# Problems in Binder Design: A Minibinder Against a Tick Protein

The target is von Hippel-Lindau protein, putative, from Ixodoidea.

Target sequence: MSAGDVPPGLSGPSLVPSFVRFVNRTGRRVDVIWLDYNGTRVKYKSLEPAQVFDVDTFVNHPWIFRDSLTHDRLVVRHREVFLPPEPGRAGPGGERTRRIVPITLPVYSLKENCFQEIRKRIAPPDAICKTEIPTALQQEFLQFLQQR

Starting design, a minibinder: NDDDGDDLSDEEQIKLLKRVIKVAEKALKNLKSSDDYKKLLKKLQKIVADHPNSVVARMVKQFGQVPVKSLKMMKKQVKPKLIEFRNYLRALQ

A model of the two together, with the target as the first chain:
Amino acid sequence: MSAGDVPPGLSGPSLVPSFVRFVNRTGRRVDVIWLDYNGTRVKYKSLEPAQVFDVDTFVNHPWIFRDSLTHDRLVVRHREVFLPPEPGRAGPGGERTRRIVPITLPVYSLKENCFQEIRKRIAPPDAICKTEIPTALQQEFLQFLQQR
Amino acid sequence: NDDDGDDLSDEEQIKLLKRVIKVAEKALKNLKSSDDYKKLLKKLQKIVADHPNSVVARMVKQFGQVPVKSLKMMKKQVKPKLIEFRNYLRALQ
């Protein structure tokens, strides 16, 4: 079993502490979300651009990041799932330094970029049915709007 | 604050979290038996009972789902959960 090659969808045992500072390096309002022991999303905080959030977490605890308004996925170092690092863990009772974790925009696909632009301009969303866009792409756009 | 549309304001959640944290901190210091651990879980469940759909109530429900066989293991379950409660309090403040 190659479990180490698959990003975890839930938190594992809380064994090795990790101390991070999330920094919103996007122009969007960002939800910082923990994936709990059952894989349930727990929103801890929404960050305005340049805001920070310090968290005491664990190595096997995944975090994800979403645009608060649109739910567009965001990334840390080009990955959607952030796994807190082992290096830099605090020693027993000693000083701790926080690992800076910048949240950034991914390189969205052309289709994703187009759907994000269409989303900005069409209200209500079902008005897309009145466009000349092919029906199959209209359905993909409506599915895009449902993504979390 | 960024309200989820639930029944609790941030101020109400902060008060709830401070109660949960205080109880868990006291229990961590005084935990001597499996009965103490069971009492902790019941006390936390009582504190969040009026708000069963809150994030804090969900965090409490997850507590104690891992089997514990010794006092050492019981303390190892309480401490990470206390850290989670403190993180959420920090997020609301």
């Amino acid at each position: 079993m190659s479990a180490g090659d698959v990003p975890p969808g839930l938190s594992g045992p809380s064994l090795v502490p990790s101390f991070v500072r999330f920094v919103n390096r996007t122009g969007r309002r960002v939800d910082v979300i923990w994936l709990d022991y059952n894989g349930t999303r727990v929103k801890y905080k929404s960050l305005e651009p340049a805001q920070v959030f310090d968290v005491d977490t664990f190595v096997n605890h995944p975090w994800i990041f979403r645009d608060s308004l649109t739910h567009d996925r965001l990334v840390v170092r080009h990955r959607e799932v952030f796994l807190p690092p082992e290096p830099g863990r605090a020693g027993p009772g000693g000083e701790r330094t926080r690992r800076i974790v910048p949240i950034t925009l991914p390189v969205y696909s052309l289709k994703e970029n187009c759907f994000q632009e269409i989303r900005k301009r069409i209200a209500p969303p079902d008005a897309i049915c009145k466009t000349e866009i092919p029906t199959a792409l209209q359905q993909e756009f409506l599915q895009f709007l449902q993504q979390r | 604050n960024d309200d989820d549309g639930d029944d609790l304001s941030d101020e109400e959640q902060i008060k709830l979290l401070k109660r949960v944290i205080k109880v868990a901190e006291k229990a961590l210091k005084n935990l001597k038996s499996s009965d103490d651990y069971k009492k902790l879980l019941k006390k936390l469940q009582k504190i969040v009972a009026d708000h069963p759909n809150s994030v804090v109530a969900r965090m409490v429900k997850q507590f104690g789902q891992v089997p514990v066989k010794s006092l050492k293991m019981m303390k190892k379950q309480v401490k990470p959960k206390l850290i989670e409660f403190r993180n959420y309090l920090r997020a609301l403040q």

Every structure and every outcome below is computed, not measured: each verdict on binding is a prediction that rests on a score of a modelled interface.

## 1. R58Q

Problem: R58 lies on the binder's third helix. The first mutant replaces its long, positively charged side chain with a neutral, polar glutamine. How does it compare with the starting design, which is the first working design?

Solution: The substitution is predicted to be strongly damaging, so the working design keeps R58. The arginine sits only at the edge of the target's D36 and T40, and with glutamine the model no longer places the binder with confidence. Losing a positive charge near the acidic D36 may contribute, though so light a contact does not fully explain so large a drop.

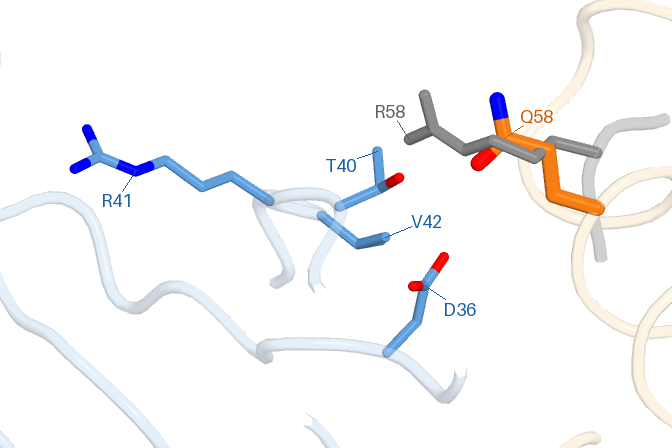
R58Q near the target's D36, T40, R41 and V42, with the old side chain gray, the new one orange and the target's residues blue. Dashes in these pictures mark polar contacts in a single prediction; a bond that most other predictions lack is treated as absent in the text.

## 2. N87P

Problem: N87 is on the fourth helix. What happens when this asparagine becomes proline?

Solution: Strong damage is predicted, and N87 stays. In the working design, the asparagine side chain hydrogen-bonds to the backbone of the target's D56 and rests against Y44, V55 and D56. The mutant has no reliable modelled pose. Proline cannot make that side-chain hydrogen bond and tends to disrupt helices, so either effect could be to blame.

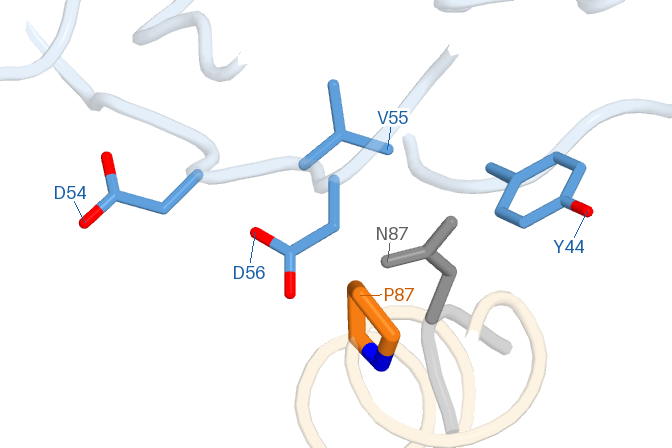
N87P laid onto the earlier design's pose, with the target's Y44, D54, V55 and D56.

## 3. I83M

Problem: I83, also on the fourth helix, is exchanged for methionine, another hydrophobic residue but a longer and more flexible one. Does the change help, hurt or make no difference?

Solution: It is predicted to be advantageous, and M83 is carried forward. The isoleucine touches only the target's D56, whereas the methionine keeps that contact and adds P17 and F58. The likely reason is reach: a longer nonpolar side chain can cover more of this largely hydrophobic patch.

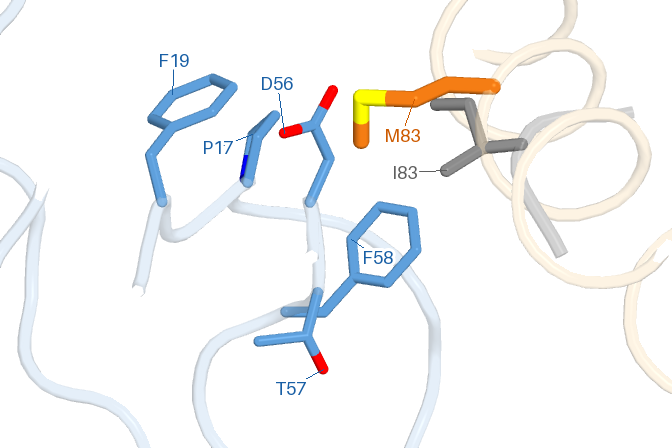
I83M beside the target's P17, F19, D56, T57 and F58.

## 4. A91L

Problem: Further along the fourth helix is A91, one of the smallest side chains available. Would a larger hydrophobic residue, leucine, serve better?

Solution: This mutant is predicted to be strongly damaging, and A91 remains. The alanine lies against the target's Y44, and with leucine the confident pose is lost. Because both residues are nonpolar, size is the likelier problem: there may be no room for the extra bulk.

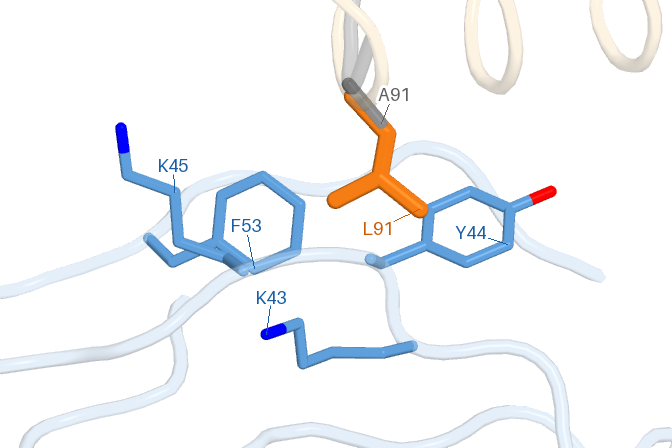
A91L laid onto the earlier design's pose, with the target's K43, Y44, K45 and F53.

## 5. R58F and N87Q

Problem: Two substitutions arrive together. On the third helix R58 becomes phenylalanine, and on the fourth N87 becomes glutamine, which is one carbon longer. How does the double mutant fare?

Solution: The pair is predicted to be strongly damaging, and neither change is kept. In the working design, R58 forms a salt bridge with the target's D36 and also touches N38, while N87 contacts D56 and hydrogen-bonds to its backbone. The double mutant has no dependable pose. Phenylalanine cannot form the salt bridge, which may matter, but this mutant cannot divide the blame between its two changes.

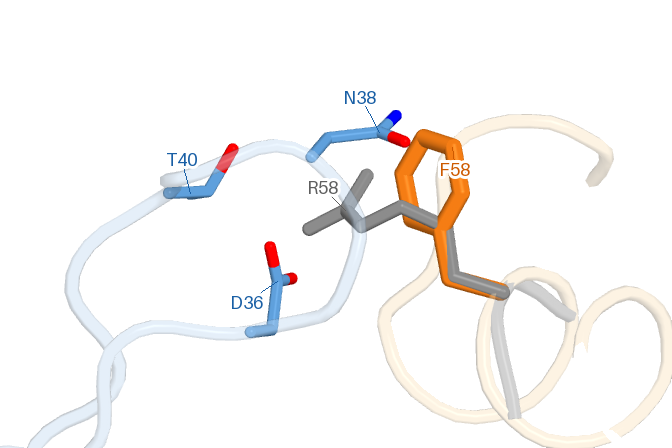
R58F laid onto the earlier design's pose, with the target's D36, N38 and T40.

## 6. Q62L and N87G

Problem: Now Q62 on the third helix becomes leucine, trading a polar side chain for a greasy one, while N87 becomes glycine. What is the predicted effect?

Solution: Strongly damaging again, and the working design is unchanged. Q62 rests on the target's Y37, and N87 holds its hydrogen bond to the backbone of D56. The model offers no trustworthy placement for the mutant. Glycine has no side chain with which to make that bond, a plausible cause, but the share owed to Q62L stays unknown.

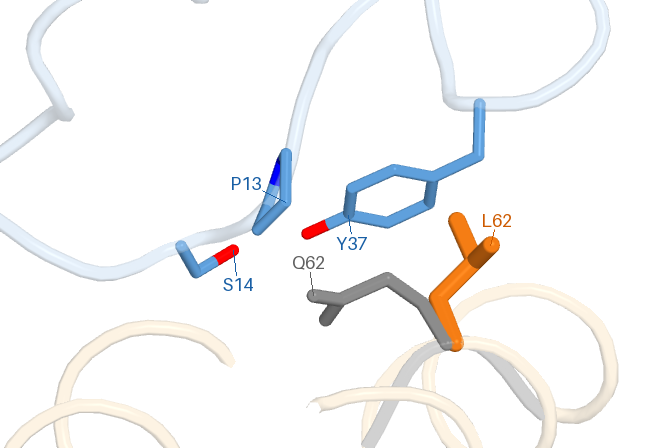
Q62L laid onto the earlier design's pose, with the target's P13, S14 and Y37.

## 7. M73Q and Y88R

Problem: Both substitutions fall on the fourth helix. M73 becomes glutamine, and the aromatic Y88 becomes a positively charged arginine. Is the pair an improvement?

Solution: Yes, the pair is predicted to be advantageous, and both changes are carried forward. Y88 packs against the target's V42 and Y44; R88 keeps Y44, gives up V42 and gains a hydrogen bond to the backbone of K43. Residue 73 has no steady target contact before or after. The pose also shifts: P80 now meets S14, E84 meets W34 and N87 touches Y44, while V55 loses V42 and R58 loses its salt bridge with D36. The new hydrogen bond may explain the gain, but the two changes are not separated here.

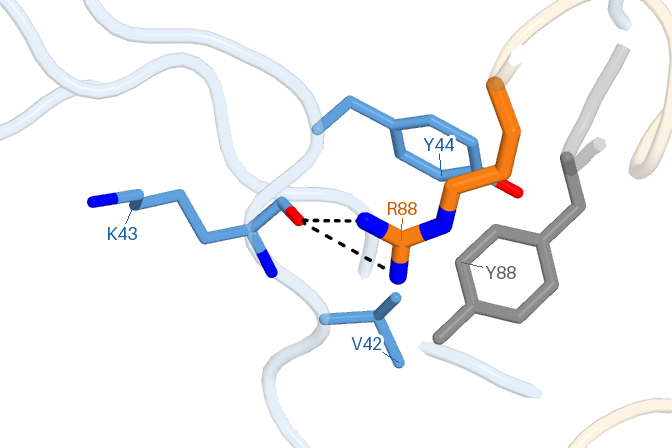
Y88R beside the target's V42, K43 and Y44.

## 8. N87V and A91D

Problem: Two fourth-helix positions change at once. N87 becomes valine, which is nonpolar, and A91 becomes aspartate, which is negatively charged. What should we expect?

Solution: The double mutant is predicted to be strongly damaging, and it is set aside. N87 packs on the target's Y44 and V55 and hydrogen-bonds to the backbone of D56; A91 sits against K45 and F53, its own backbone bonding to K45. No confident pose survives the changes. Valine's side chain cannot hydrogen-bond, which may be part of the cause, but the effect of A91D cannot be isolated.

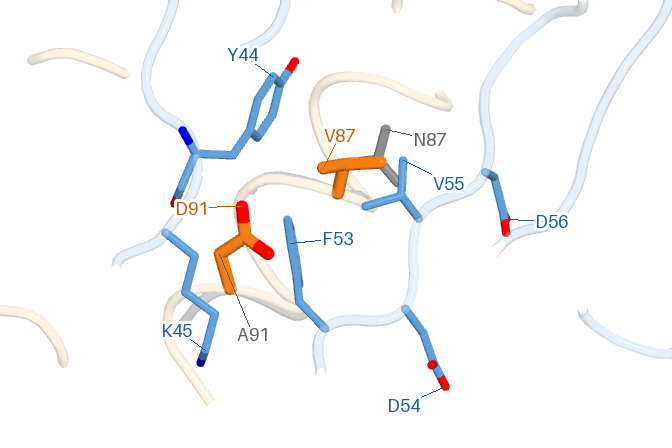
N87V and A91D laid onto the earlier design's pose, with the target's Y44, K45, F53, D54, V55 and D56.

## 9. M83L

Problem: M83 is replaced by leucine, which is hydrophobic too but shorter and branched. Are the two interchangeable?

Solution: Not according to the prediction, which calls the substitution damaging, though less severely than many others here. M83 is retained. Both side chains touch the target's D56 and F58, and the mutant even gains a hydrogen bond from E84 to Y37. The listed contacts therefore do not explain the loss; poorer filling by the shorter side chain is only a possibility.

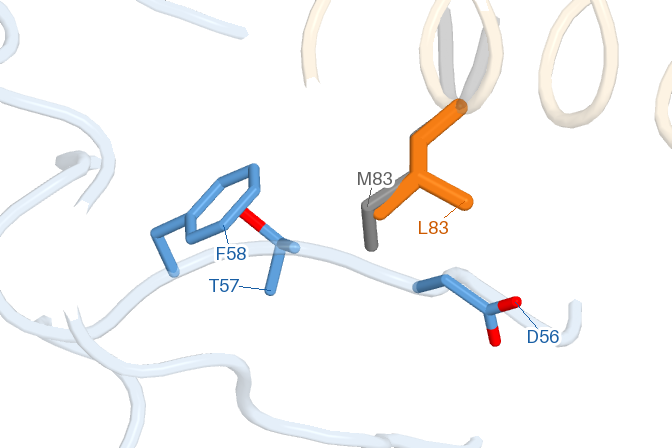
M83L beside the target's D56, T57 and F58.

## 10. E84D

Problem: On the fourth helix, E84 becomes aspartate. The negative charge stays, but the side chain is one carbon shorter. Is charge alone enough?

Solution: It appears not to be: the substitution is predicted to be strongly damaging, and E84 stays. Both acids pack on the target's W34, and the mutant gains a hydrogen bond from Q62 to D36. These contacts do not account for the result. The shorter reach of aspartate is a tentative explanation.

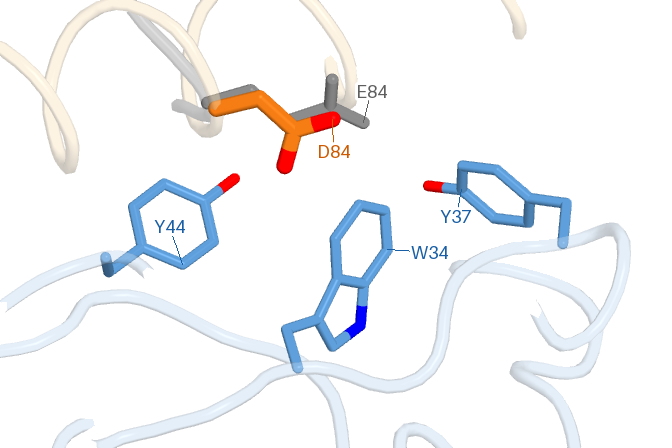
E84D beside the target's W34, Y37 and Y44.

## 11. E84F

Problem: The same glutamate is exchanged for phenylalanine, large, aromatic and uncharged. Could it suit a region rich in aromatic residues?

Solution: The mutant is predicted to be strongly damaging, and the working design is unchanged. E84 packs on the target's W34, but with phenylalanine no pose can be trusted. The loss of the acid is a reasonable suspect, since phenylalanine offers neither charge nor hydrogen bonding.

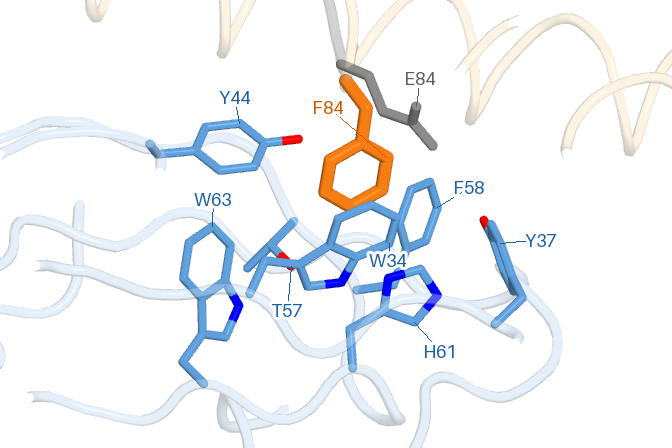
E84F with the target's W34, Y37, Y44, T57, F58, H61 and W63.

## 12. E84Y

Problem: Tyrosine is aromatic like phenylalanine but carries a hydroxyl group. Does that polar group make it an acceptable replacement for E84?

Solution: No; strong damage is predicted, and E84 is kept. The pose shifts, the contact with the target's W34 disappears, and Y84 only grazes Y44. A hydroxyl on a bulky ring seems a poor substitute for a slim, charged carboxylate.

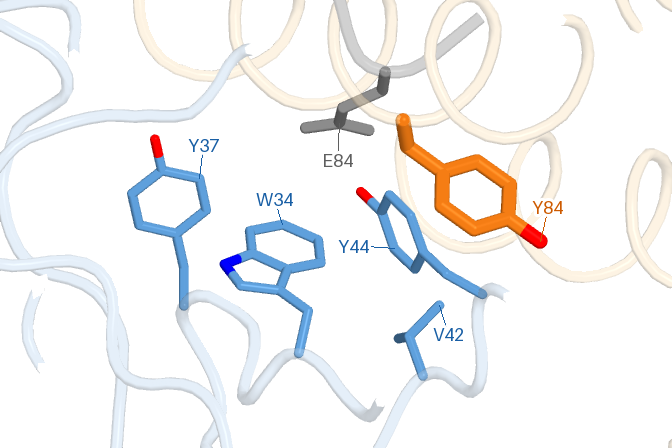
E84Y beside the target's W34, Y37, V42 and Y44.

## 13. R88Y

Problem: This mutant returns position 88 to the tyrosine of the starting design and leaves everything else in the working design alone. How much depends on the arginine?

Solution: A great deal, it seems: the reversal is predicted to be strongly damaging, so R88 stays. Tyrosine regains the target's V42 and keeps Y44 but loses the hydrogen bond to the backbone of K43. The pose moves as well, with E84 gaining packing and a hydrogen bond at Y37 and A91 losing K45. The arginine's hydrogen bond may be worth more than the added contacts.

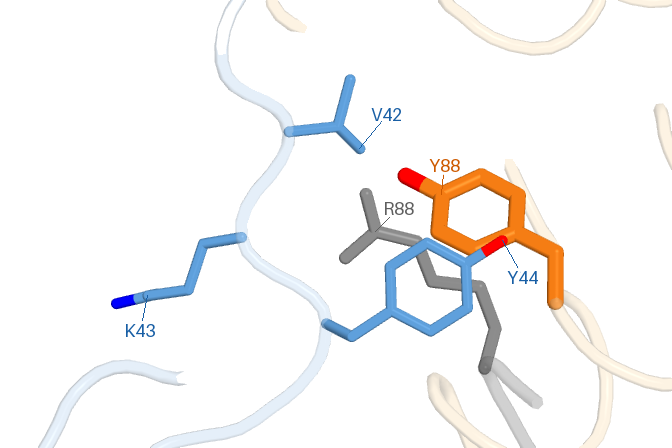
R88Y beside the target's V42, K43 and Y44.

## 14. N87T

Problem: N87 becomes threonine, a compact side chain that still carries a hydrogen-bonding group. Can it take over from asparagine?

Solution: It can, and the substitution is predicted to be advantageous, so T87 is carried forward. Threonine keeps the hydrogen bond to the backbone of the target's D56 while giving up packing on Y44 and V55. The pose shifts: R58 recovers its salt bridge with D36 and V55 returns to V42, while P80 loses S14, E84 loses W34 and R90 loses D54. Keeping the hydrogen bond while regaining a charge pair is a plausible reason for the gain.

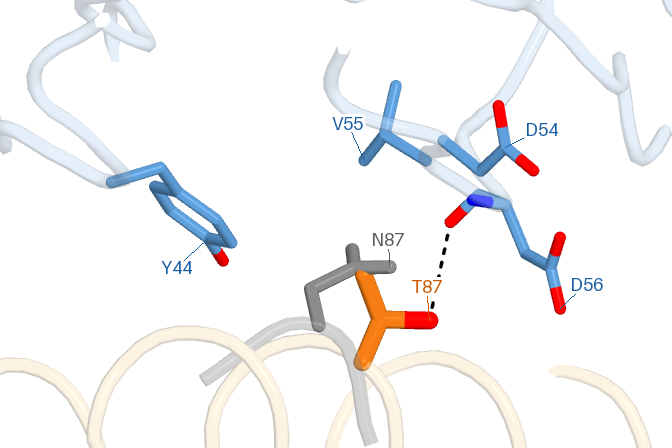
N87T beside the target's Y44, D54, V55 and D56.

## 15. R58K and E84L

Problem: On the third helix R58 becomes lysine, preserving the positive charge, and on the fourth E84 becomes leucine, removing a negative one. What is the combined effect?

Solution: The pair is predicted to be strongly damaging, and neither change is adopted. R58 forms a salt bridge with the target's D36 and touches N38 and T40; E84 hydrogen-bonds to S14 and Y37 and packs on Y37 and F58. The mutant has no confident pose. Leucine cannot make E84's hydrogen bonds, a likely contributor, but the cost of R58K cannot be singled out.

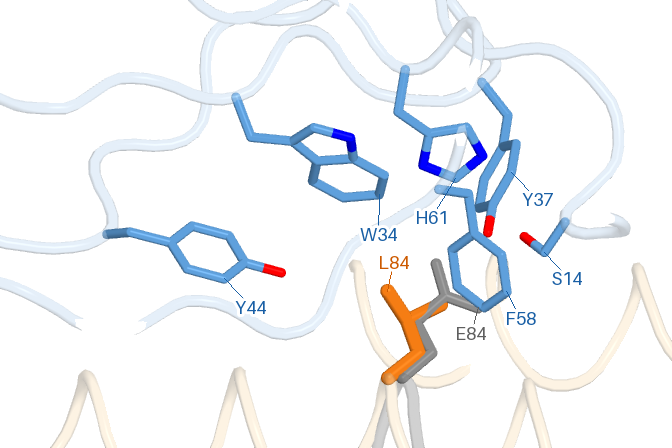
E84L with the target's S14, W34, Y37, Y44, F58 and H61.

## The overall best

The best design is the one reached with N87T. It carries M73Q, I83M, N87T and Y88R, and is predicted to be far better than the starting design.

Final design: NDDDGDDLSDEEQIKLLKRVIKVAEKALKNLKSSDDYKKLLKKLQKIVADHPNSVVARMVKQFGQVPVKSLKQMKKQVKPKLMEFRTRLRALQ

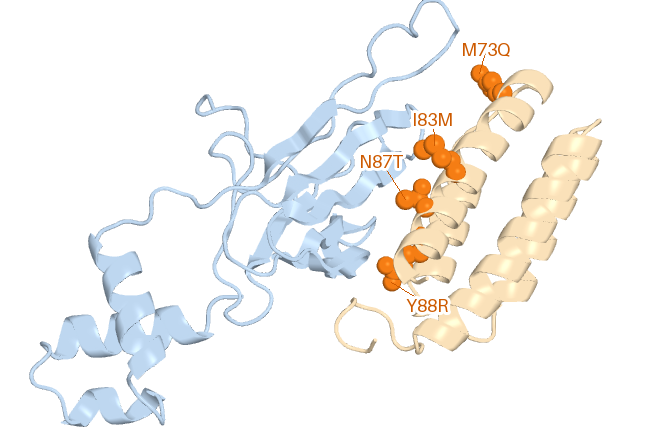
The whole final complex, with the target pale blue, the binder pale orange and the side chains that differ from the start shown as orange spheres.

## What this target wants from a binder

The predictions favor a fourth helix that does most of the work. Position 83 calls for a long, flexible hydrophobic side chain to cover the target's P17, F19 and F58; methionine is preferred to both isoleucine and leucine. Position 84 calls for glutamate: aspartate, phenylalanine and tyrosine each fail alone, and leucine fails alongside R58K.

Position 87 needs a compact side chain that can hydrogen-bond to the backbone of D56. Threonine is favored over asparagine, and proline is to be avoided; glutamine, glycine and valine appear only in failed pairs, so their own cost is less certain. At 88, arginine is favored over tyrosine, pairing a hydrogen bond to K43's backbone with contact at Y44. At 91, small alanine suits the space near Y44 and F53; leucine is disfavored, and aspartate is doubtful.

On the third helix, arginine at 58 is the safest choice, facing D36. Glutamine fails there alone, while phenylalanine and lysine were tried only in pairs. Q62 is best left in place, though its one replacement was also paired. R90, which forms a salt bridge with D56, was never varied, so its importance remains an inference.